Researcher: The target is the FKBP-type PPIase domain of trigger factor from Xanthomonas axonopodis pv. citri: GDLVALETWSQAGDERLPAEGVETGSSVLGSGVMFDQIEKGLEGLTKGEEKTLTVDFPAEWRVPQLAGKTVQVHVKAVEVSEPVLP

The starting antibody Fv, with heavy (HC) and light (LC) chains each numbered sequentially, is: VH: EVQLVQSGAEVKKPGSSVKVSCKASGGTFRSLESSWVRQAPGQGLEWMGVILLRYGITNYAQKFQGRVTITADESTSTAYMELSSLRSEDTAVYYCARWYELEDGSRVAYWGQGTLVTVSS VL: NFMLTQPHSVSESPGKTVTISCTRSSGSIRDTDVQWYQQRPGSAPTTVIYEDTKRASGVPDRFSGSIDSSSNSASLTISGLKTEDEADYYCQSSGYFELFDVFGGGTKLTVL

Predicted structure:
Amino acid sequence: GDLVALETWSQAGDERLPAEGVETGSSVLGSGVMFDQIEKGLEGLTKGEEKTLTVDFPAEWRVPQLAGKTVQVHVKAVEVSEPVLP
Amino acid sequence: EVQLVQSGAEVKKPGSSVKVSCKASGGTFRSLESSWVRQAPGQGLEWMGVILLRYGITNYAQKFQGRVTITADESTSTAYMELSSLRSEDTAVYYCARWYELEDGSRVAYWGQGTLVTVSS
Amino acid sequence: NFMLTQPHSVSESPGKTVTISCTRSSGSIRDTDVQWYQQRPGSAPTTVIYEDTKRASGVPDRFSGSIDSSSNSASLTISGLKTEDEADYYCQSSGYFELFDVFGGGTKLTVL
């Protein structure tokens, strides 16, 4: 259940994906908000840690550079915190 | 030629649930995903979530996480969105959008007609 | 996630040209495809532009989409404005590695 703020990018050979910058996002681990393979790889990650995950993207993925491919995806945990309970 | 027909309008009490259906027909293109978008009166479009139709992979906007469930039955080309613990703020028109892969590999969305859900005491 | 910002309203005379902007707050507008939807009052949205520049079936060629990397924005341009073009217009884009969509706030086009 931790809330994780992430920066995500990939390198496929010489091609950076996305071409510039990173995708930023946040997720509560175990919630199913993120793509399962990435979320599962994030378990135990602490602030500032980086991991490289092997992700199999389905053919239906809207980003053609990823669709139907197995990609090495780099993630960096920018913040890791417990959800604030009411 | 692609047509998406949604279930009829509903009036619901706070605390209850609603399940809206979206049946696709027509066209020969391959379906890729079904997404749900709502529009409160006088407001813009708000994304709720998506299901990838082949694998059943879902994702939901954080605002709706824990209250929304999107499912699909591809034997009938029908997607469903269920929203629970309804509040007056959930009064909106709920749209399905279905993404298709065209012959050239490009991807385009078609929209259902919308389903008005009114939440009132 | 990022935001897409549109002007709240634009207006122009019949026969003229209008451009509606859609500015992305973080990351690059080029990272994922931009769609444009038209919504007439009381009606469902319909796709007019998909994949940045492609016109949906039945959409006249006076509608065009473009991307400007330097301003990190997409634009919908409607030339030869007709009164039937009066509608709300929404841009939409998506996540690269995550399944989410982002909609702009919408732009009301008035044809005077």
């Amino acid at each position: 259940g931790d809330l994780v703020a992430l920066e995500t990018w990939s390198q496929a050979g010489d091609e950076r994906l996305p071409a510039e910058g990173v995708e930023t996002g946040s997720s509560v681990l175990g919630s199913g908000v993120m793509f399962d393979q990435i979320e599962k790889g994030l378990e135990g990650l602490t602030k500032g840690e980086e991991k490289t995950l092997t992700v199999d993207f389905p053919a239906e993925w809207r980003v053609p550079q990823l669709a139907g491919k197995t990609v090495q995806v780099h993630v960096k945990a920018v913040e890791v915190s417990e959800p604030v309970l009411p | 030629e692609v047509q998406l027909v949604q279930s009829g309008a509903e009036v619901k009490k706070p605390g209850s649930s609603v399940k809206v259906s979206c049946k696709a027909s027509g066209g020969t293109f391959r379906s890729l995903e079904s997404s749900w978008v709502r529009q409160a009166p006088g407001q813009g479009l708000e994304w709720m979530g998506v299901i990838l139709l082949r694998y059943g992979i879902t994702n939901y906007a954080q605002k709706f996480q824990g209250r929304v469930t999107i499912t699909a039955d591809e034997s009938t080309s029908t997607a469903y969105m269920e929203l629970s613990s309804l509040r007056s703020e959930d009064t909106a028109v709920y749209y399905c959008a279905r993404w298709y892969e065209l012959e050239d590999g490009s991807r385009v969305a078609y929209w259902g007609q919308g389903t008005l859900v009114t939440v009132s005491s | 996630n990022f935001m897409l910002t549109q002007p709240h309203s634009v207006s122009e005379s019949p026969g003229k040209t209008v451009t509606i902007s859609c500015t992305r707050s973080s990351g690059s507008i080029r990272d994922t495809d931009v769609q444009w939807y038209q919504q007439r009052p009381g009606s469902a949205p319909t796709t007019v532009i998909y994949e940045d520049t492609k016109r949906a079936s039945g959409v006249p060629d006076r509608f065009s989409g473009s991307i400007d990397s330097s301003s990190n924005s997409a634009s919908l341009t409607i030339s030869g404005l007709k009164t039937e073009d009066e509608a709300d217009y929404y841009c939409q884009s998506s996540g690269y590695f995550e399944l989410f969509d982002v909609f702009g706030g919408g732009t009301k086009l008035t044809v005077l």

Modeller: All structures and binding effects here are computed rather than measured, so they may be mistaken.

Researcher: LC L99, in CDR-L3, rests against target W61. What does L99→F do?

Modeller: It is expected to reduce affinity. The mutant has no reliable predicted pose, so contacts cannot explain why, though the larger ring may fit poorly.

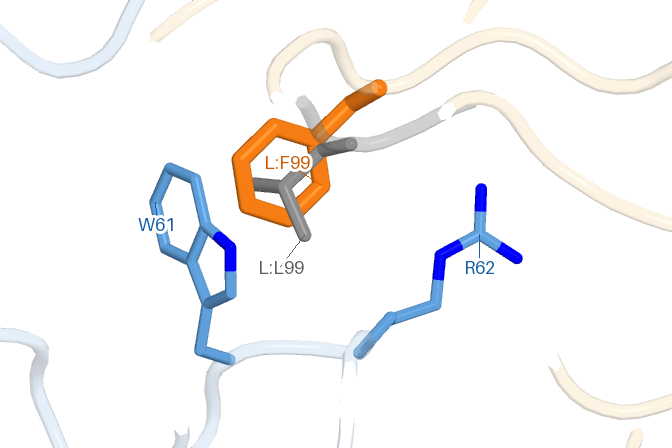
LC L99→F beside target W61 and R62, with the old side chain gray, the new one orange and target residues blue. Each close-up shows one of several predicted models, with close polar atoms joined by dashes; only those that persist from model to model count as bonds in the text.

Researcher: What about LC D31→L, F97→N and D101→W together? D31 touches target P18, D101 forms a salt bridge with target R62, and F97 sits among target T8, W9, S10, L17, P18, E23, L66 and V73.

Modeller: A large reduction in affinity is expected, and the binder's placement becomes uncertain. Losing the ring and the salt bridge could both matter, but their effects cannot be separated.

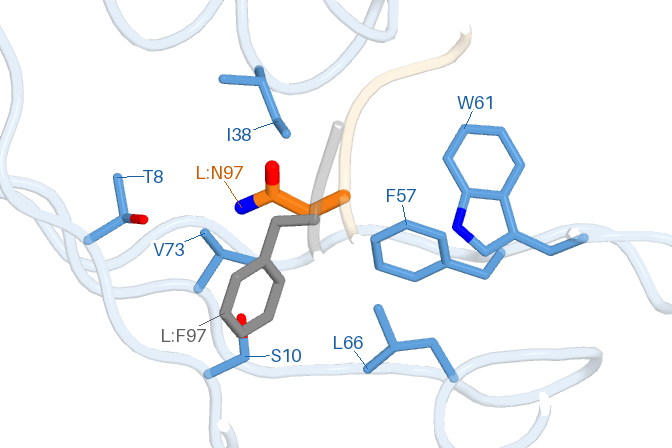
LC F97→N with target T8, S10, F57, L66 and V73.

Researcher: LC G95 only grazes target E23 and V63. How does G95→L fare?

Modeller: This swap is expected to reduce affinity, so the start remains the running best. Without a dependable pose, the cause is unclear.

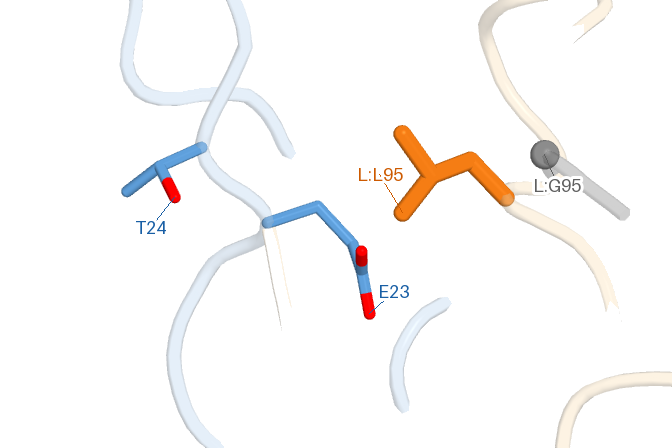
LC G95→L with target E23 and T24.

Researcher: LC Y96 lies against target L17, P18, V63 and L66, with backbone hydrogen bonds to E23 and W61. What happens with Y96→W?

Modeller: Predicted affinity hardly moves, and the swap is not kept. Tryptophan retains the backbone bonds and reaches target T8, W9 and S10, but LC F97 loses contact with target S10 and L66. The neighbouring rings may compete for one surface.

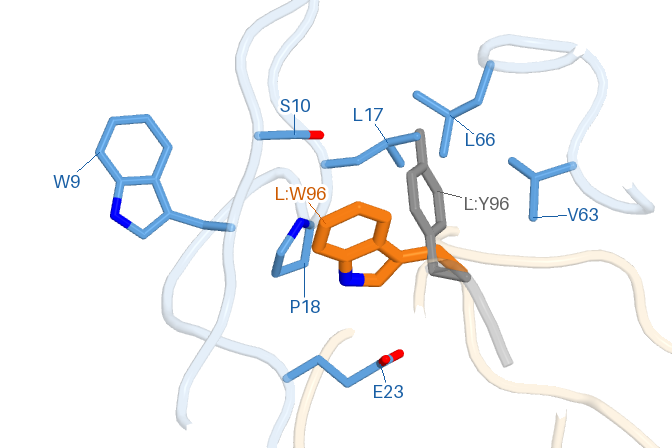
LC Y96→W with target W9, S10, L17 and P18.

Researcher: And LC F97→Y, in the pocket lined by target T8, W9, S10 and L66?

Modeller: Affinity is expected to stay about level, so phenylalanine remains. Tyrosine adds hydrogen bonds to target S10 and the L17 backbone, while HC E33 and R54 lose some packing. The cost of burying a hydroxyl may offset its bonds.

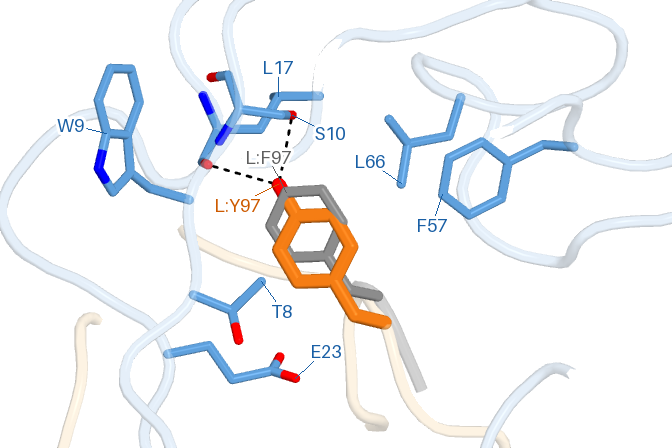
LC F97→Y with target T8, W9, S10 and L17.

Researcher: What does LC Y96→I do, where tyrosine meets target L17, P18, V63 and L66?

Modeller: It is expected to enhance affinity greatly, and this mutant becomes the running best. Isoleucine keeps the backbone bonds and contacts target L17, P18, E23 and V63, giving up L66. A compact, branched hydrophobe probably suits this largely nonpolar patch better than either large ring, although the modest contact changes do not explain so large a gain.

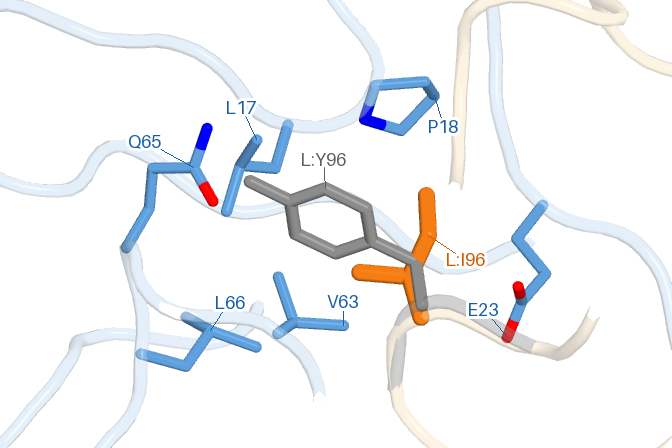
LC Y96→I with target L17, P18, E23 and V63.

Researcher: Suppose HC R54→K joins LC G95→N and I96→A. R54 has a backbone hydrogen bond to target E60, G95 skims target E23 and V63, and I96 covers the patch just described.

Modeller: Expected affinity falls sharply, and no trustworthy pose emerges. Alanine may be too small to cover target L17 and P18, but this mutant isolates none of its swaps.

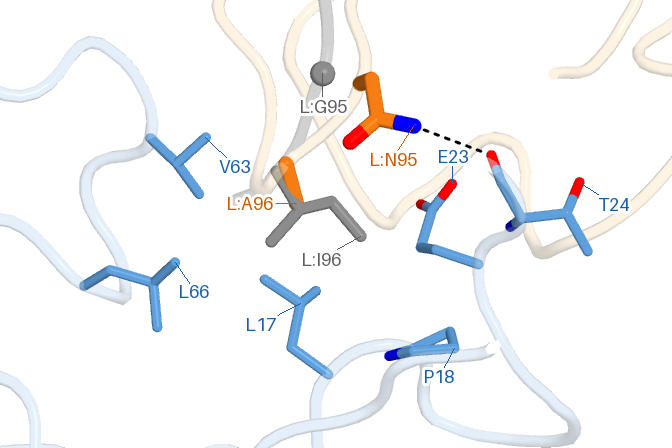
LC I96→A and G95→N with target L17, P18, E23 and V63.

Researcher: What about HC R54→K alone, at that CDR-H2 contact with target E60?

Modeller: No appreciable change in affinity is predicted, and arginine stays. Lysine makes the same backbone bond, which presumably needs no particular side chain. That points toward the LC swaps as the source of the previous loss.

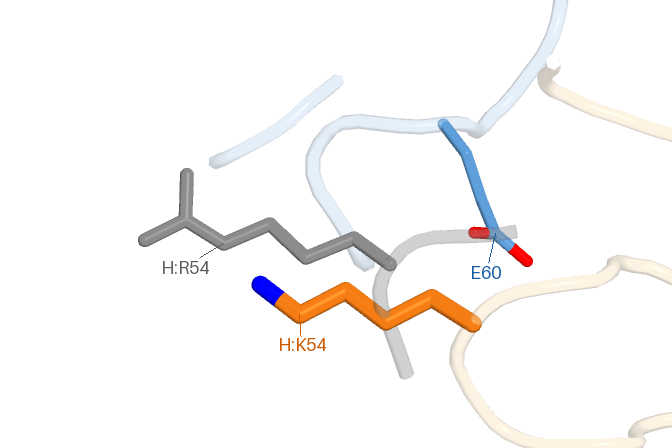
HC R54→K with target E60.

Researcher: How do LC D31→A, G95→S and F97→N fare together? In the running best, D31 brushes target P18 and A19, G95 brushes target E23 and V63, and F97 fills its pocket.

Modeller: They are expected to reduce affinity substantially. A31 and S95 remain marginal contacts. N97 hydrogen-bonds to target T8 and S10 but loses the ring's packing, and LC I96 loses its hold on target V63. Polar bonds alone seem a poor substitute for filling the pocket, though the other swaps may contribute.

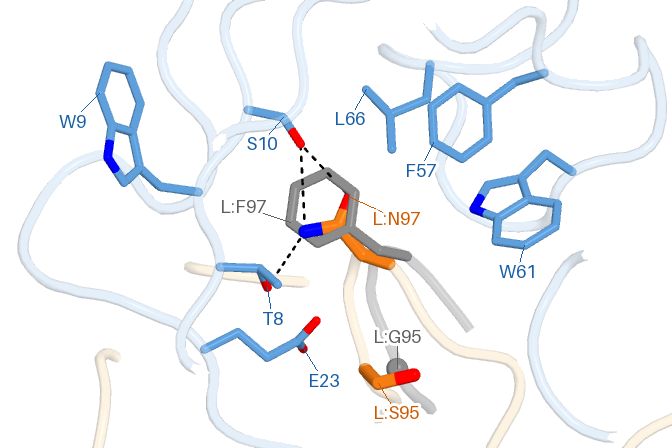
LC F97→N and G95→S with target T8, W9, S10 and E23.

Researcher: HC L52, in CDR-H2, leans on target E60 and W61. What follows from L52→D?

Modeller: Reduced affinity is expected. Aspartate makes no lasting target contact, and although HC Y55 and I57 gain contacts, HC R107 loses hydrogen bonds to the target backbone at A59 and W61. A negative charge probably sits poorly beside acidic E60, and cannot replace leucine's nonpolar surface.

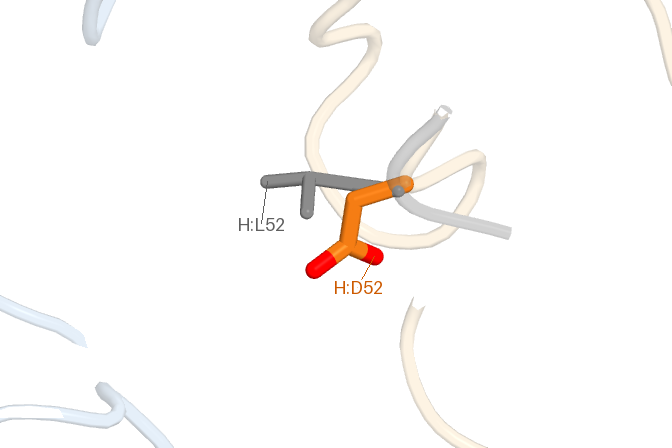
HC L52→D, with the old binder overlaid on the new pose and no target residue near enough to draw.

Researcher: LC F97 currently touches target T8, W9, S10, L17, E23, L66 and V73. What about F97→H?

Modeller: Histidine is expected to enhance affinity, and it joins LC I96 in the running best. It stays against target T8, W9, S10 and L17, keeps the backbone bond to E23, and adds side-chain hydrogen bonds to S10 and E23. LC E98 also gains contact with target M34. The likely advantage is a compact ring that both packs and reaches these polar partners.

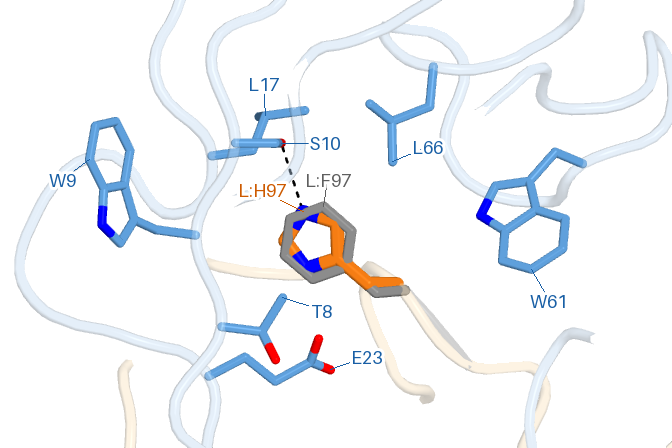
LC F97→H with target T8, W9, S10, L17 and E23.

Researcher: Take HC R54→K with LC E98→R and F100→I. E98 touches target M34 and hydrogen-bonds to the F35 backbone, while R54 and F100 make backbone bonds to target E60 and R62, respectively.

Modeller: Predicted affinity is essentially unchanged, and none is carried forward. K54 and I100 preserve the backbone bonds. R98 shifts to target E23 and G25 and bonds to the S26 backbone, perhaps trading one set of contacts for a comparable one.

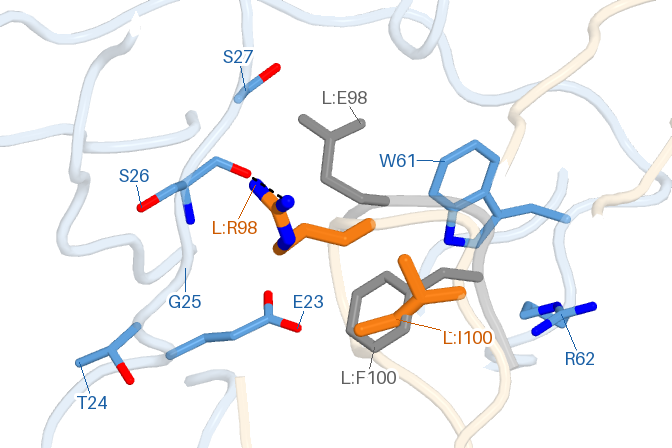
LC E98→R and F100→I with target E23, G25, S26 and R62.

Researcher: What of HC E33→S and Y55→S with LC G95→Y? E33, in CDR-H1, forms a salt bridge with target R62. Y55 scarcely reaches target E60, and G95 has glancing contact with target E23, R62 and V63.

Modeller: Together they are expected to enhance affinity, and all three enter the running best. S33 gives up the salt bridge, S55 hydrogen-bonds to target E60 through both backbone and side chain, and Y95 lies against target E23. The new contacts may outweigh the lost bridge, but no single swap can take the credit. Despite the leucine result, LC position 95 can evidently hold a large residue in this setting.

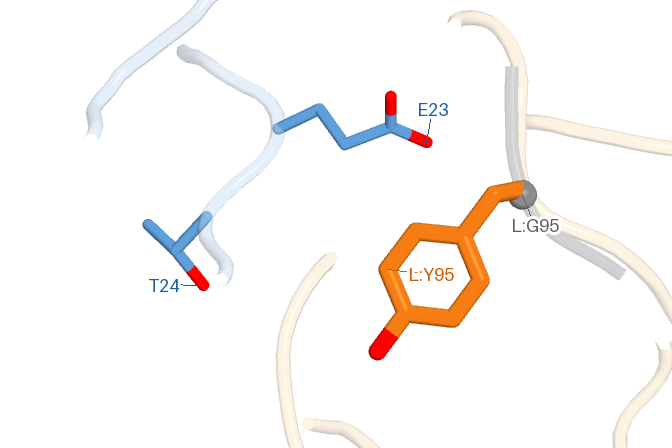
LC G95→Y with target E23 and T24.

Researcher: LC H97 now contacts target T8, W9 and S10 and hydrogen-bonds to S10 and E23. What does H97→L do?

Modeller: It is expected to reduce affinity, so histidine stays. Leucine touches target T8, I38 and F57 but cannot make the side-chain bonds, and LC E98 loses its contacts with target M34 and F35. Hydrophobic bulk alone appears less suitable here than histidine's polar ring.

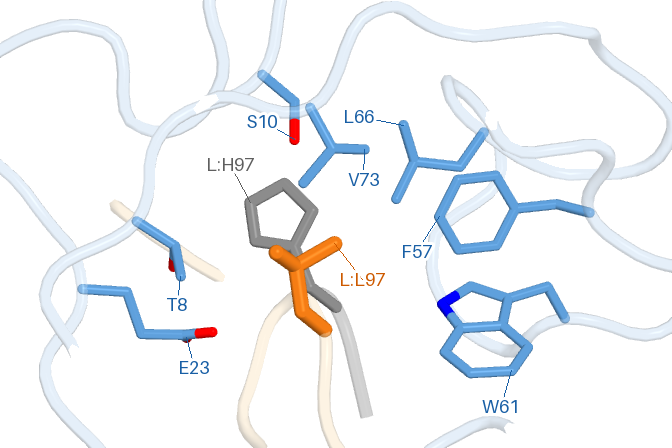
LC H97→L with target T8, S10, E23 and F57.

Researcher: HC I57, in CDR-H2, sits against target F35. How does I57→L compare?

Modeller: About the same affinity is expected, and isoleucine is retained. Leucine also meets target F35, suggesting that either aliphatic shape serves.

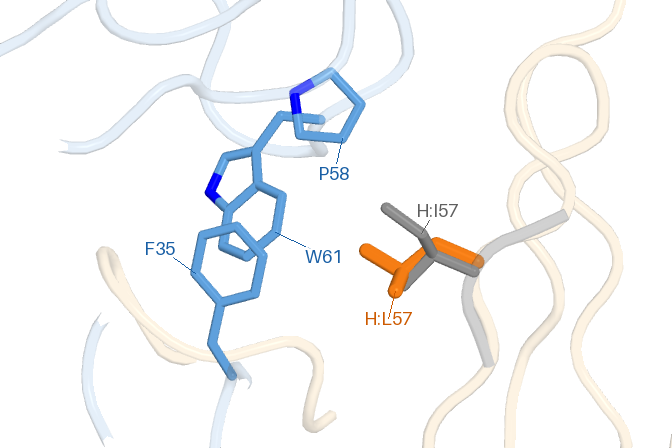
HC I57→L with target F35, P58 and W61.

Researcher: Which design ranks highest overall?

Modeller: The one carrying HC E33→S and Y55→S with LC G95→Y, Y96→I and F97→H, which together are expected to enhance affinity greatly over the start. Its interface is predicted with confidence, and its sequence is: VH: EVQLVQSGAEVKKPGSSVKVSCKASGGTFRSLSSSWVRQAPGQGLEWMGVILLRSGITNYAQKFQGRVTITADESTSTAYMELSSLRSEDTAVYYCARWYELEDGSRVAYWGQGTLVTVSS VL: NFMLTQPHSVSESPGKTVTISCTRSSGSIRDTDVQWYQQRPGSAPTTVIYEDTKRASGVPDRFSGSIDSSSNSASLTISGLKTEDEADYYCQSSYIHELFDVFGGGTKLTVL

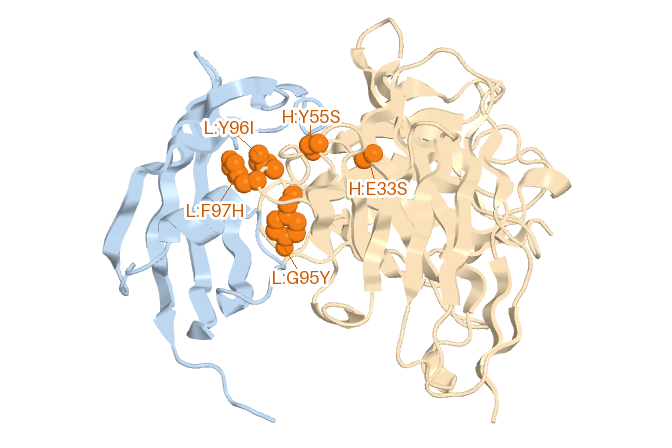
The whole final complex, with the target pale blue, the binder pale orange and side chains that differ from the start as orange spheres.

Researcher: What does this target want from a binder?

Modeller: The clearest preferences lie in CDR-L3. The predictions favor isoleucine, a compact hydrophobe, at LC 96 against target L17 and P18. At LC 97 they favor histidine, a small polar ring that sits against target T8 and W9 while bonding to S10 and E23. Both positions also hold target E23 through backbone hydrogen bonds.

Around target P58 to R62, they favor keeping leucine at HC 52 and LC 99. The best design also retains the salt bridge from LC D101 to target R62 and the bonds from HC R107 to the target backbone, though neither is tested alone. Serines at HC 33 and 55 with tyrosine at LC 95 are favored only as a set. HC 54 accepts arginine or lysine, and HC 57 isoleucine or leucine.

The predictions argue against aspartate at HC 52, phenylalanine at LC 99, a lone leucine swap at LC 95, and mutants that shrink LC 96 to alanine or remove the ring at LC 97.